Swapping residues in an antibody against a response regulator

The target is a response regulator transcription factor from Eggerthellaceae, or possibly one domain of it: SRDRRGERDLEARVCLAAARYKLSPREQEVLAIWATGHTGAYIEKQLFISKNTVKTHLNHIYAKTKTANREELLELLEALDEQS

The starting antibody Fv, with its heavy chain (HC) and light chain (LC) each numbered sequentially, is: VH: QVQLVQSGAEVKKPGSSVKVSCKASGGTFNKYAVGWVRQAPGQGLEWVGSVIPVYDVANYARKFQGRVTITADKSSNIAYMELTSLRFEDTAVYYCARAIRADEDRNGGLSLALLDVWGQGTTVTVSS VL: QSALTQPPSASGSPGQSVTISCTGTYNDVGSGLEFSWYQQHAGKVPKLMIFEDSKRPSGVPDRFSGSKSGNTASLTVSGLQAEDEADYYCSSNNIFRREGVFGGGTKLTVL

Backbone model:
Amino acid sequence: SRDRRGERDLEARVCLAAARYKLSPREQEVLAIWATGHTGAYIEKQLFISKNTVKTHLNHIYAKTKTANREELLELLEALDEQS
Amino acid sequence: QVQLVQSGAEVKKPGSSVKVSCKASGGTFNKYAVGWVRQAPGQGLEWVGSVIPVYDVANYARKFQGRVTITADKSSNIAYMELTSLRFEDTAVYYCARAIRADEDRNGGLSLALLDVWGQGTTVTVSS
Amino acid sequence: QSALTQPPSASGSPGQSVTISCTGTYNDVGSGLEFSWYQQHAGKVPKLMIFEDSKRPSGVPDRFSGSKSGNTASLTVSGLQAEDEADYYCSSNNIFRREGVFGGGTKLTVL
Repeated sequence: SRDRRGERDLEARVCLAAARYKLSPREQEVLAIWATGHTGAYIEKQLFISKNTVKTHLNHIYAKTKTANREELLELLEALDEQS
Repeated sequence: QVQLVQSGAEVKKPGSSVKVSCKASGGTFNKYAVGWVRQAPGQGLEWVGSVIPVYDVANYARKFQGRVTITADKSSNIAYMELTSLRFEDTAVYYCARAIRADEDRNGGLSLALLDVWGQGTTVTVSS
Repeated sequence: QSALTQPPSASGSPGQSVTISCTGTYNDVGSGLEFSWYQQHAGKVPKLMIFEDSKRPSGVPDRFSGSKSGNTASLTVSGLQAEDEADYYCSSNNIFRREGVFGGGTKLTVL
């Protein structure tokens, strides 16, 4: 069976990050997929958006969260687990 | 004007499968996704799944995972939903609908719950 | 059981305004949701009335309005008319499962 506890912990952290850093709905959607380790190309297909649009959303997420890459972003998300 | 026309009513036995078709006219699928929504008698709307035909990317509601397959043939503009291992509670009207991309000026993406054009529905009755 | 909660019924008299609510839970649908609303008359196919929280498709009268506060969307029908009697469904996305979600529906009765 799948690890549903780990999935829900990440979901809660993404929601907290979106609220705290004021991510747009699209940025939250992109973060939800990016945080699972998928590629930008996967996001393009899943959300039916262009490569440039994915890059724009990721750049906005990084700017708003003051992180520079996926590793830093994931570390930030781990630190946000205050209420679960 | 895009129209979605679905295949006719089906009567099936428990344990069997059904495949419902949805043909688009007046446009192509290459800028849309096709969603599938069902409604059991006297009940509300229930999202089943979707497909993005240009990428052959499908998403399914968790309750149908493993029993549903949603596909599309871009050249014919026909989308399909196949539901297997039918149960009595699968009796419903099954709708296909066009899921459109969000507004481009907001760097939009597909909204799976933004269904602007609906097919007429296909009644599937599961009866022994 | 839906992640979007609507009251099962609502009512009003001709000319009045009625508001139907739709609340998503934080854990099931994410924050900053975008909502759509559908009208369904008995025996008919659903019709999109509101998308992106407050936008109306061409041909939908402006007496139908949508708004959002937090995870709660509202559909307001002003100047109620007999033909507004129908079932109304909200919808949004579960961004983690990449699924569409419908509320349970609200039956609007015009008295």

Every structure and binding effect described here is a computational prediction, not a measurement.

What's the binding verdict on LC G30N together with LC F96R? Unfavorable: predicted binding is far weaker. In the parent sequence, meaning the best design so far, LC Phe96 in CDR-L3 rests against target Glu11, Val14, Cys15 and Ala32, while LC Gly30 in CDR-L1 grazes target Cys15 and Gln28. The variant cannot be placed reliably. Arginine probably suits this partly nonpolar patch poorly, but either swap could be responsible.

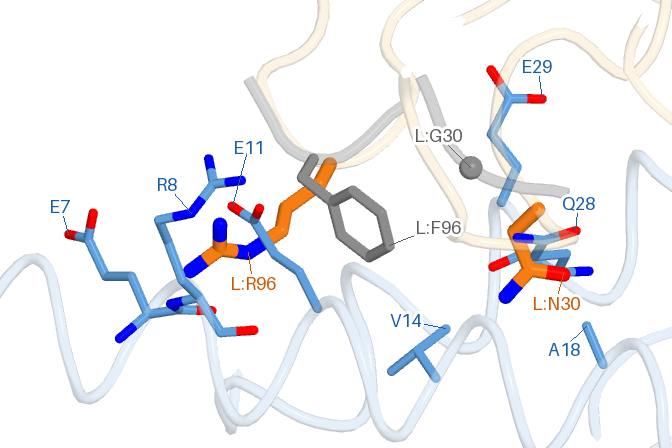
LC F96R and LC G30N, laid onto the parent's pose near target Glu11, Val14 and Gln28, with old side chains gray, new ones orange and target residues blue. In every panel, a dashed line is a polar contact in that particular model; the discussion ignores those that don't recur across predictions.

True or false: the HC A102L variant binds the target less tightly than the parent sequence does. False; predicted binding is roughly equal. HC Ala102 in CDR-H3 only brushes target Arg26, and leucine finds no lasting contact. Elsewhere, HC Glu104 gains a hydrogen bond to target Ser50 and LC Glu34 loses its contact with target Pro25. The extra bulk appears to add nothing, and the swap is not kept.

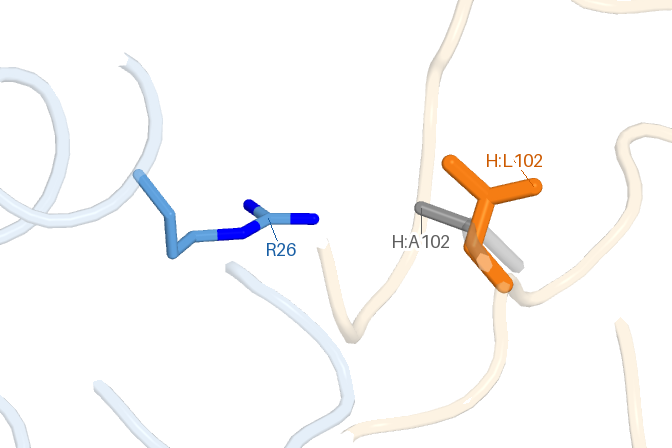
HC A102L beside target Arg26.

Does the variant with LC S31D and LC F96W represent an improvement in binding? No, it is a large predicted regression. The parent's LC Ser31 hydrogen-bonds through its backbone to target Gln28, and the variant has no dependable pose to compare. Tryptophan keeps an aromatic ring at LC position 96 but may be too big, while aspartate adds charge near an acidic stretch of the target. The two effects cannot be separated.

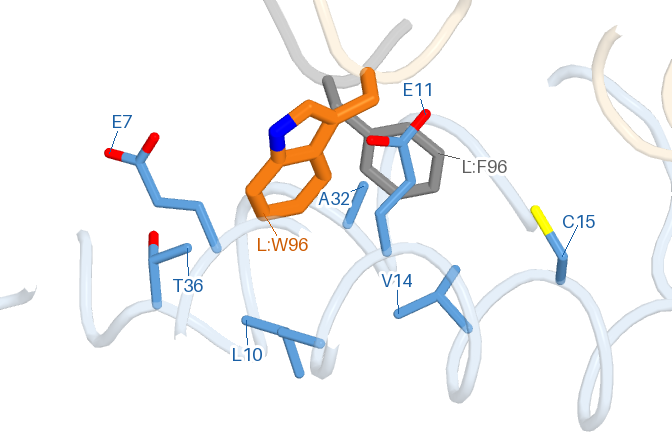
LC F96W among target Glu11, Val14, Cys15 and Ala32.

What's the binding verdict on HC I52A with HC N107Y? Unfavorable: much weaker binding is expected. In the parent, HC Ile52 in CDR-H2 leans on Phe48 in a target loop, and HC Asn107 in CDR-H3 lies against target Thr53. The variant's placement is uncertain. Alanine could leave the target's ring less covered, or tyrosine could crowd the helix carrying target Thr53.

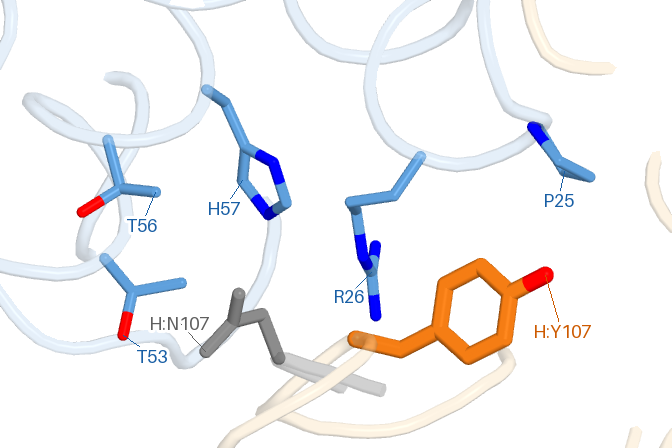
HC N107Y near target Thr53, Thr56 and His57.

True or false: the variant with HC Y32E and HC R101E binds less tightly than the parent sequence. True, it is predicted to bind far less tightly. HC Arg101 in CDR-H3 normally lies against target Phe48 and hydrogen-bonds to its backbone, while HC Tyr32 in CDR-H1 just reaches the same residue. No trustworthy pose emerges. Glutamate cannot donate a hydrogen bond as arginine does, and acidic groups are plausibly poor neighbors for a nonpolar ring.

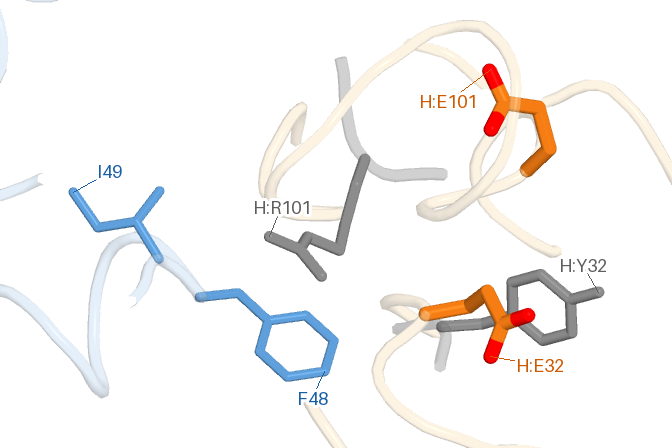
HC R101E and HC Y32E, laid onto the parent's pose by target Phe48 and Ile49.

Does the HC R101F variant represent an improvement in binding? No, the model shows a large regression, and it cannot settle on a pose. This time the loss belongs to a single swap. Phenylalanine could in principle stack with target Phe48 but, like glutamate, has no side-chain donor for that residue's backbone. Arginine's reach and hydrogen bonding therefore seem to matter here.

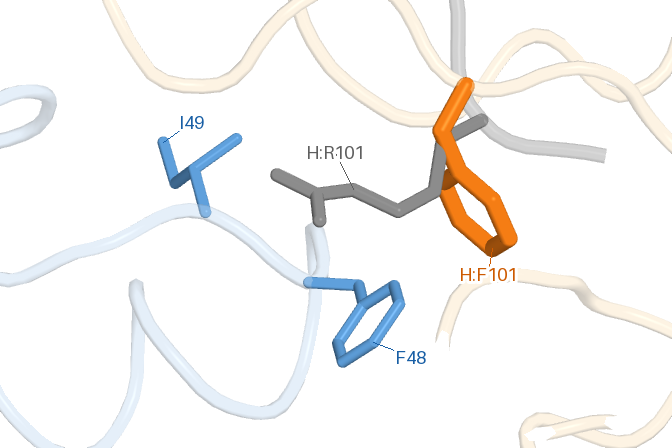
HC R101F next to target Phe48 and Ile49.

What's the binding verdict on HC I52T with LC G32R? Indifferent: no real change is predicted. Threonine, branched like isoleucine, keeps the contact with target Phe48. LC Gly32 in CDR-L1 only skims target Pro25 and Gln28, whereas arginine settles against Pro25, bonds to the backbone of target Leu23 and uses its own backbone to bond to Gln28. These gains may offset a cost from threonine, or both swaps may be neutral. Neither is kept.

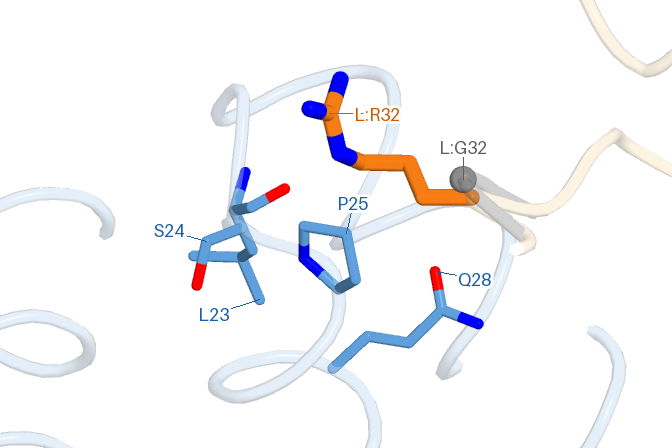
LC G32R near target Leu23, Pro25 and Gln28.

True or false: the variant with HC I52Y and LC R98W binds less tightly than the parent sequence. True, and the predicted loss is large. The parent's LC Arg98 in CDR-L3 hydrogen-bonds to target Tyr42 and Gln46, and the variant yields no reliable pose. Tryptophan is unlikely to reproduce those bonds, and tyrosine may be too bulky where HC Ile52 meets target Phe48. Either could explain the result.

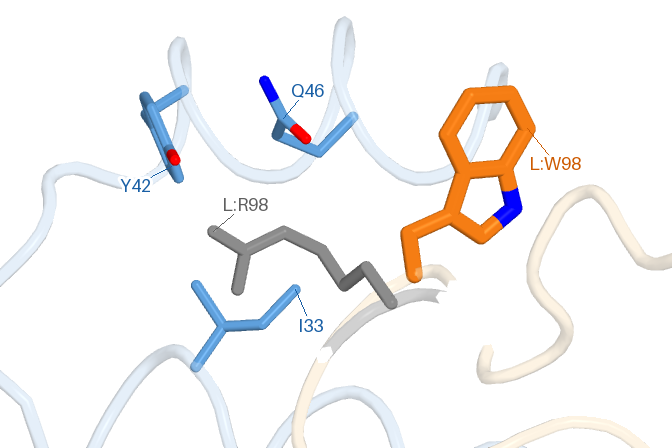
LC R98W, laid onto the parent's pose near target Ile33, Tyr42 and Gln46.

Does the HC N59G variant represent an improvement in binding? No, it is a predicted regression. HC Asn59 in CDR-H2 has only a glancing contact with target Gln46, which disappears with the side chain. So small a contact hardly explains the loss; glycine may also make this part of the antibody more flexible.

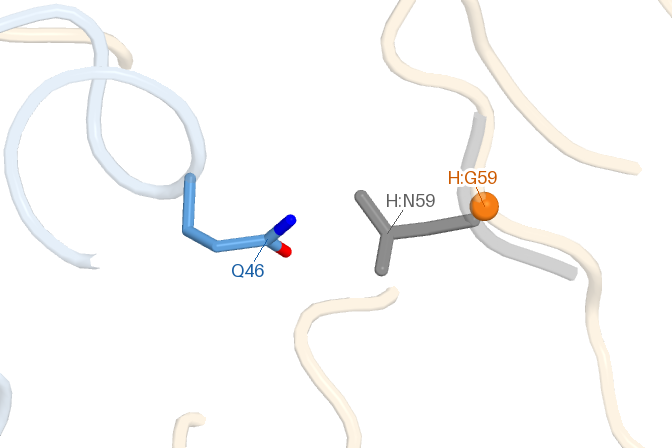
HC N59G beside target Gln46.

What's the binding verdict on LC F96K? Unfavorable: modelled binding is far weaker, with no convincing pose. Changing LC Phe96 is thus enough by itself to cause a large loss. Lysine might pair with target Glu11, but a thin, charged chain probably cannot replace a flat ring against target Val14, Cys15 and Ala32.

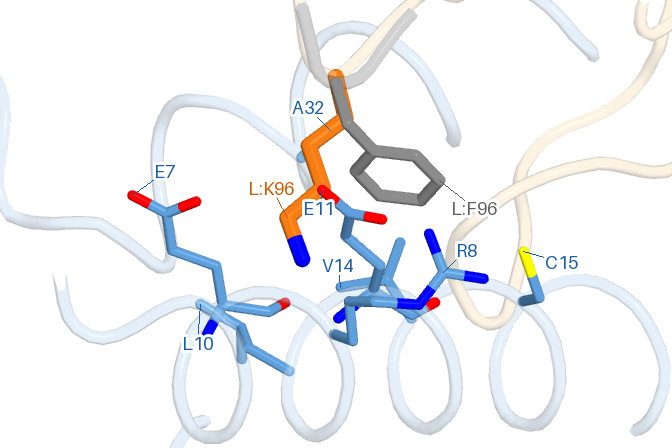
LC F96K, laid onto the parent's pose among target Glu11, Val14, Cys15 and Ala32.

True or false: the variant with LC S31E and LC F96E binds less tightly than the parent sequence. True, it is expected to bind much less tightly. Again the antibody cannot be placed with confidence. Glutamate at LC position 96 removes the ring and would put a like charge near target Glu11. The share due to changing LC Ser31, the partner of target Gln28, is unknown.

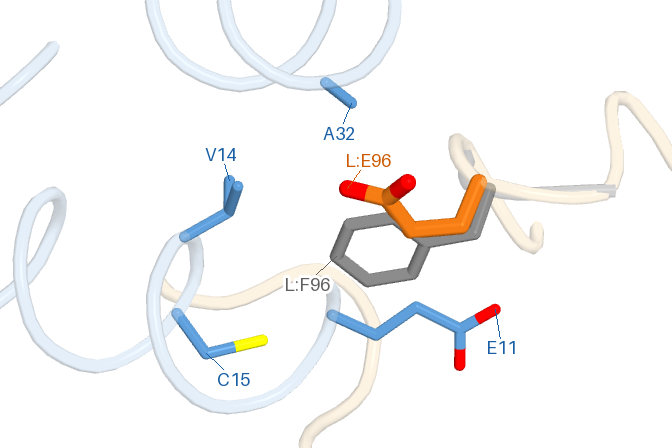
LC F96E, laid onto the parent's pose by target Glu11, Val14, Cys15 and Ala32.

Does the HC V57A variant represent an improvement in binding? No, the prediction is a regression. HC Val57 in CDR-H2 lightly touches target Lys45 and Gln46, and the shorter alanine holds on to neither. Even marginal contact may help here, or valine may support the shape of its own loop.

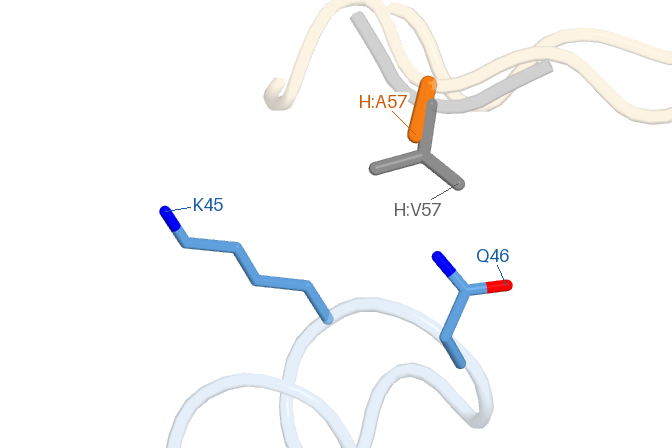
HC V57A near target Lys45 and Gln46.

What's the binding verdict on HC I52L with HC Y55H? Unfavorable: predicted binding is weaker. Leucine still meets target Phe48, and histidine still lies against target Lys45 and Phe48, as HC Tyr55 does in the parent's CDR-H2. The unchanged partners leave the loss unexplained. A smaller, more polar ring or different branching may fit less snugly.

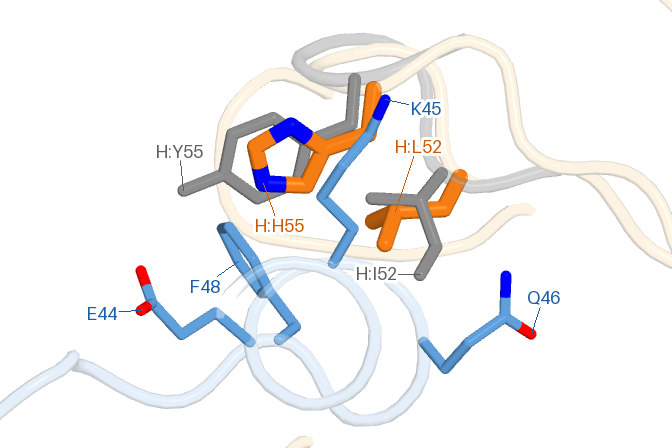
HC Y55H and HC I52L around target Lys45 and Phe48.

True or false: the HC L112R variant binds less tightly than the parent sequence. False; it is predicted to bind more tightly. HC Leu112 in CDR-H3 has no lasting target contact, but arginine reaches the backbone of target Gln46 and hydrogen-bonds to it, a likely source of the gain. HC Asn107 also picks up target His57, and LC Arg98 picks up target Ile33, although HC Arg62 comes near the like-charged target Arg8. This variant becomes the parent sequence.

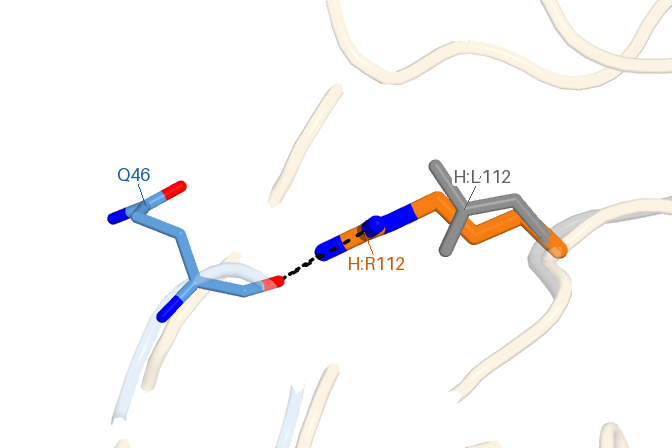
HC L112R with target Gln46.

Does the LC I95R variant represent an improvement over this new parent? No, it is a large computed regression. LC Ile95 in CDR-L3 nestles against Gln28, Glu29 and Ala32 on a target helix. Arginine keeps only Glu29 of these, reaches target Pro25 and approaches the positive target Arg26. Despite some new contacts elsewhere, LC Phe96 loses target Val14 and Cys15, and LC Arg98 loses its bond to target Tyr42. Replacing the compact nonpolar side chain seems to unsettle the loop.

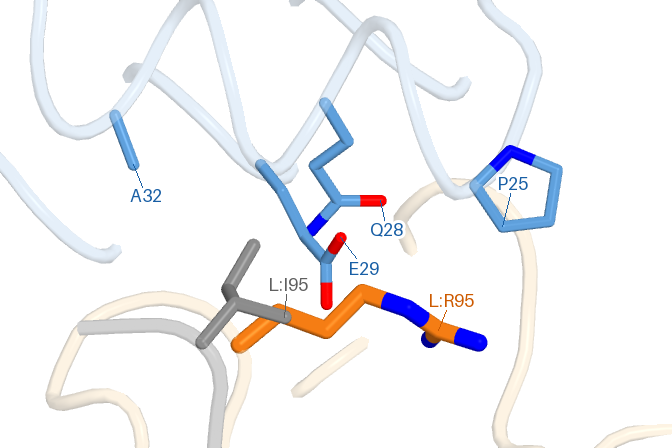
LC I95R near target Pro25, Gln28, Glu29 and Ala32.

What's the binding verdict on HC L110M with LC I95T? Unfavorable: far weaker binding is predicted. HC Leu110 in CDR-H3 shares a backbone-to-backbone hydrogen bond with target Leu47, whereas methionine merely grazes target Leu47 and Arg26. Threonine bonds to target Gln28 and stays against Glu29 but gives up Ala32. Once more, LC Phe96 loses target Cys15 and LC Arg98 loses its bond to target Tyr42. That echo implicates LC position 95, though HC L110M may contribute too.

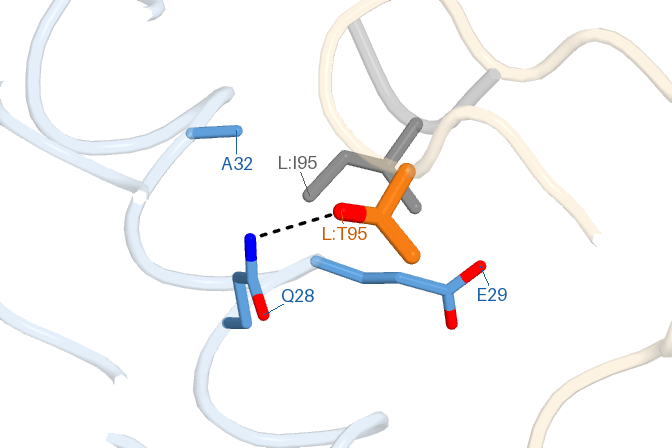
LC I95T by target Gln28, Glu29 and Ala32.

True or false: the HC N107M variant binds less tightly than the parent sequence. False; modelled binding is about equal. In this parent, HC Asn107 touches target Thr53 and His57 and bonds to His57 through its backbone. Methionine touches both and adds target Thr56, but lacks the hydrogen bond. The trade appears even, so asparagine stays.

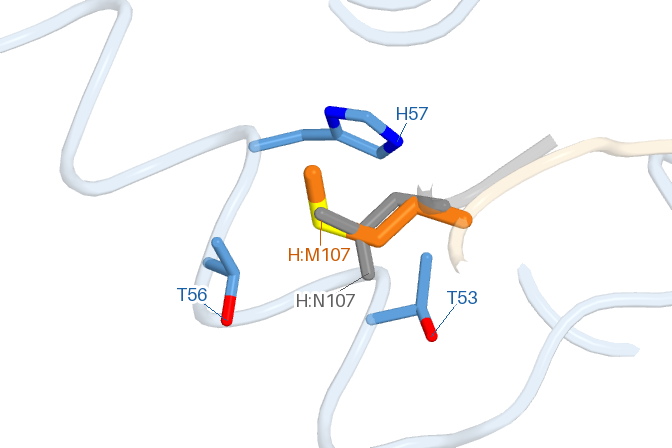
HC N107M against target Thr53, Thr56 and His57.

Does the variant with LC S31I and LC L33I represent an improvement in binding? Yes, a predicted improvement. LC position 31 gives up its backbone bond to target Gln28 and retains no stable contact. Meanwhile LC Ile33 settles against target Pro25 and Gln28, where leucine had no steady partner. The two branched side chains may reshape CDR-L1 to cover this surface better, though neither can be credited alone. Both swaps are kept.

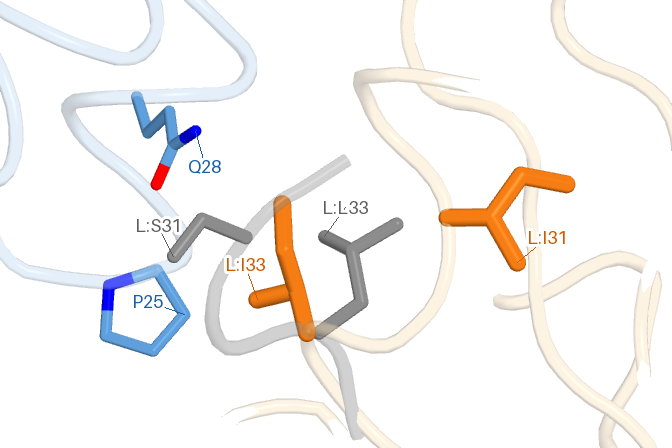
LC S31I and LC L33I near target Pro25 and Gln28, with the old antibody laid onto the new pose.

The best design overall carries HC L112R, LC S31I and LC L33I. It is predicted to bind far better than the start, and its modelled interface is moderately confident.

Its sequence is: VH: QVQLVQSGAEVKKPGSSVKVSCKASGGTFNKYAVGWVRQAPGQGLEWVGSVIPVYDVANYARKFQGRVTITADKSSNIAYMELTSLRFEDTAVYYCARAIRADEDRNGGLSRALLDVWGQGTTVTVSS VL: QSALTQPPSASGSPGQSVTISCTGTYNDVGIGIEFSWYQQHAGKVPKLMIFEDSKRPSGVPDRFSGSKSGNTASLTVSGLQAEDEADYYCSSNNIFRREGVFGGGTKLTVL

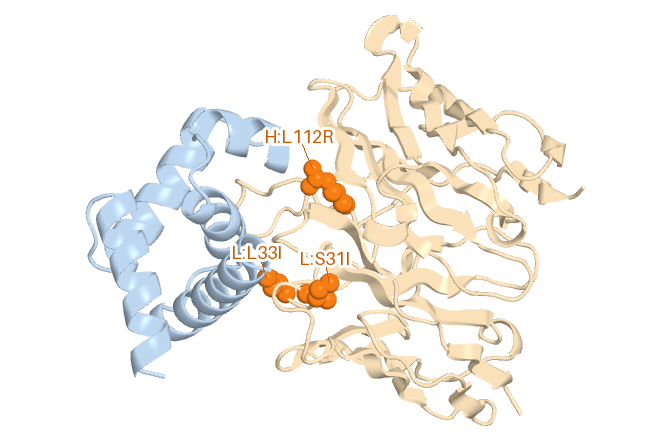
The whole final complex, with the target pale blue, the antibody pale orange and side chains that differ from the start as orange spheres.

So what does this target want? Along its helices, the predictions favor nonpolar side chains of the right size: LC Phe96 against target Glu11, Val14, Cys15 and Ala32, LC Ile95 against target Gln28, Glu29 and Ala32, and probably LC Ile33 against target Pro25 and Gln28. LC Glu34 keeps a salt bridge to target Arg26, though no swap tests it.

Around target Phe48, they favor nonpolar and aromatic cover from HC Ile52, Val54 and Tyr55. Nearby they favor hydrogen bonds: HC Arg112 to the backbone of target Gln46, LC Arg98 to target Tyr42 and Gln46, and the HC Leu110 backbone to target Leu47. HC Arg101 is also worth keeping, since both variants replacing it fare far worse, although its contact with target Phe48 does not show in the final model.

The predictions argue against charge at LC positions 95 and 96, and against trimming HC Val57 or Asn59, however light their contacts look. Leucine at HC position 102 and methionine at HC position 107 are tolerated but bring no predicted gain.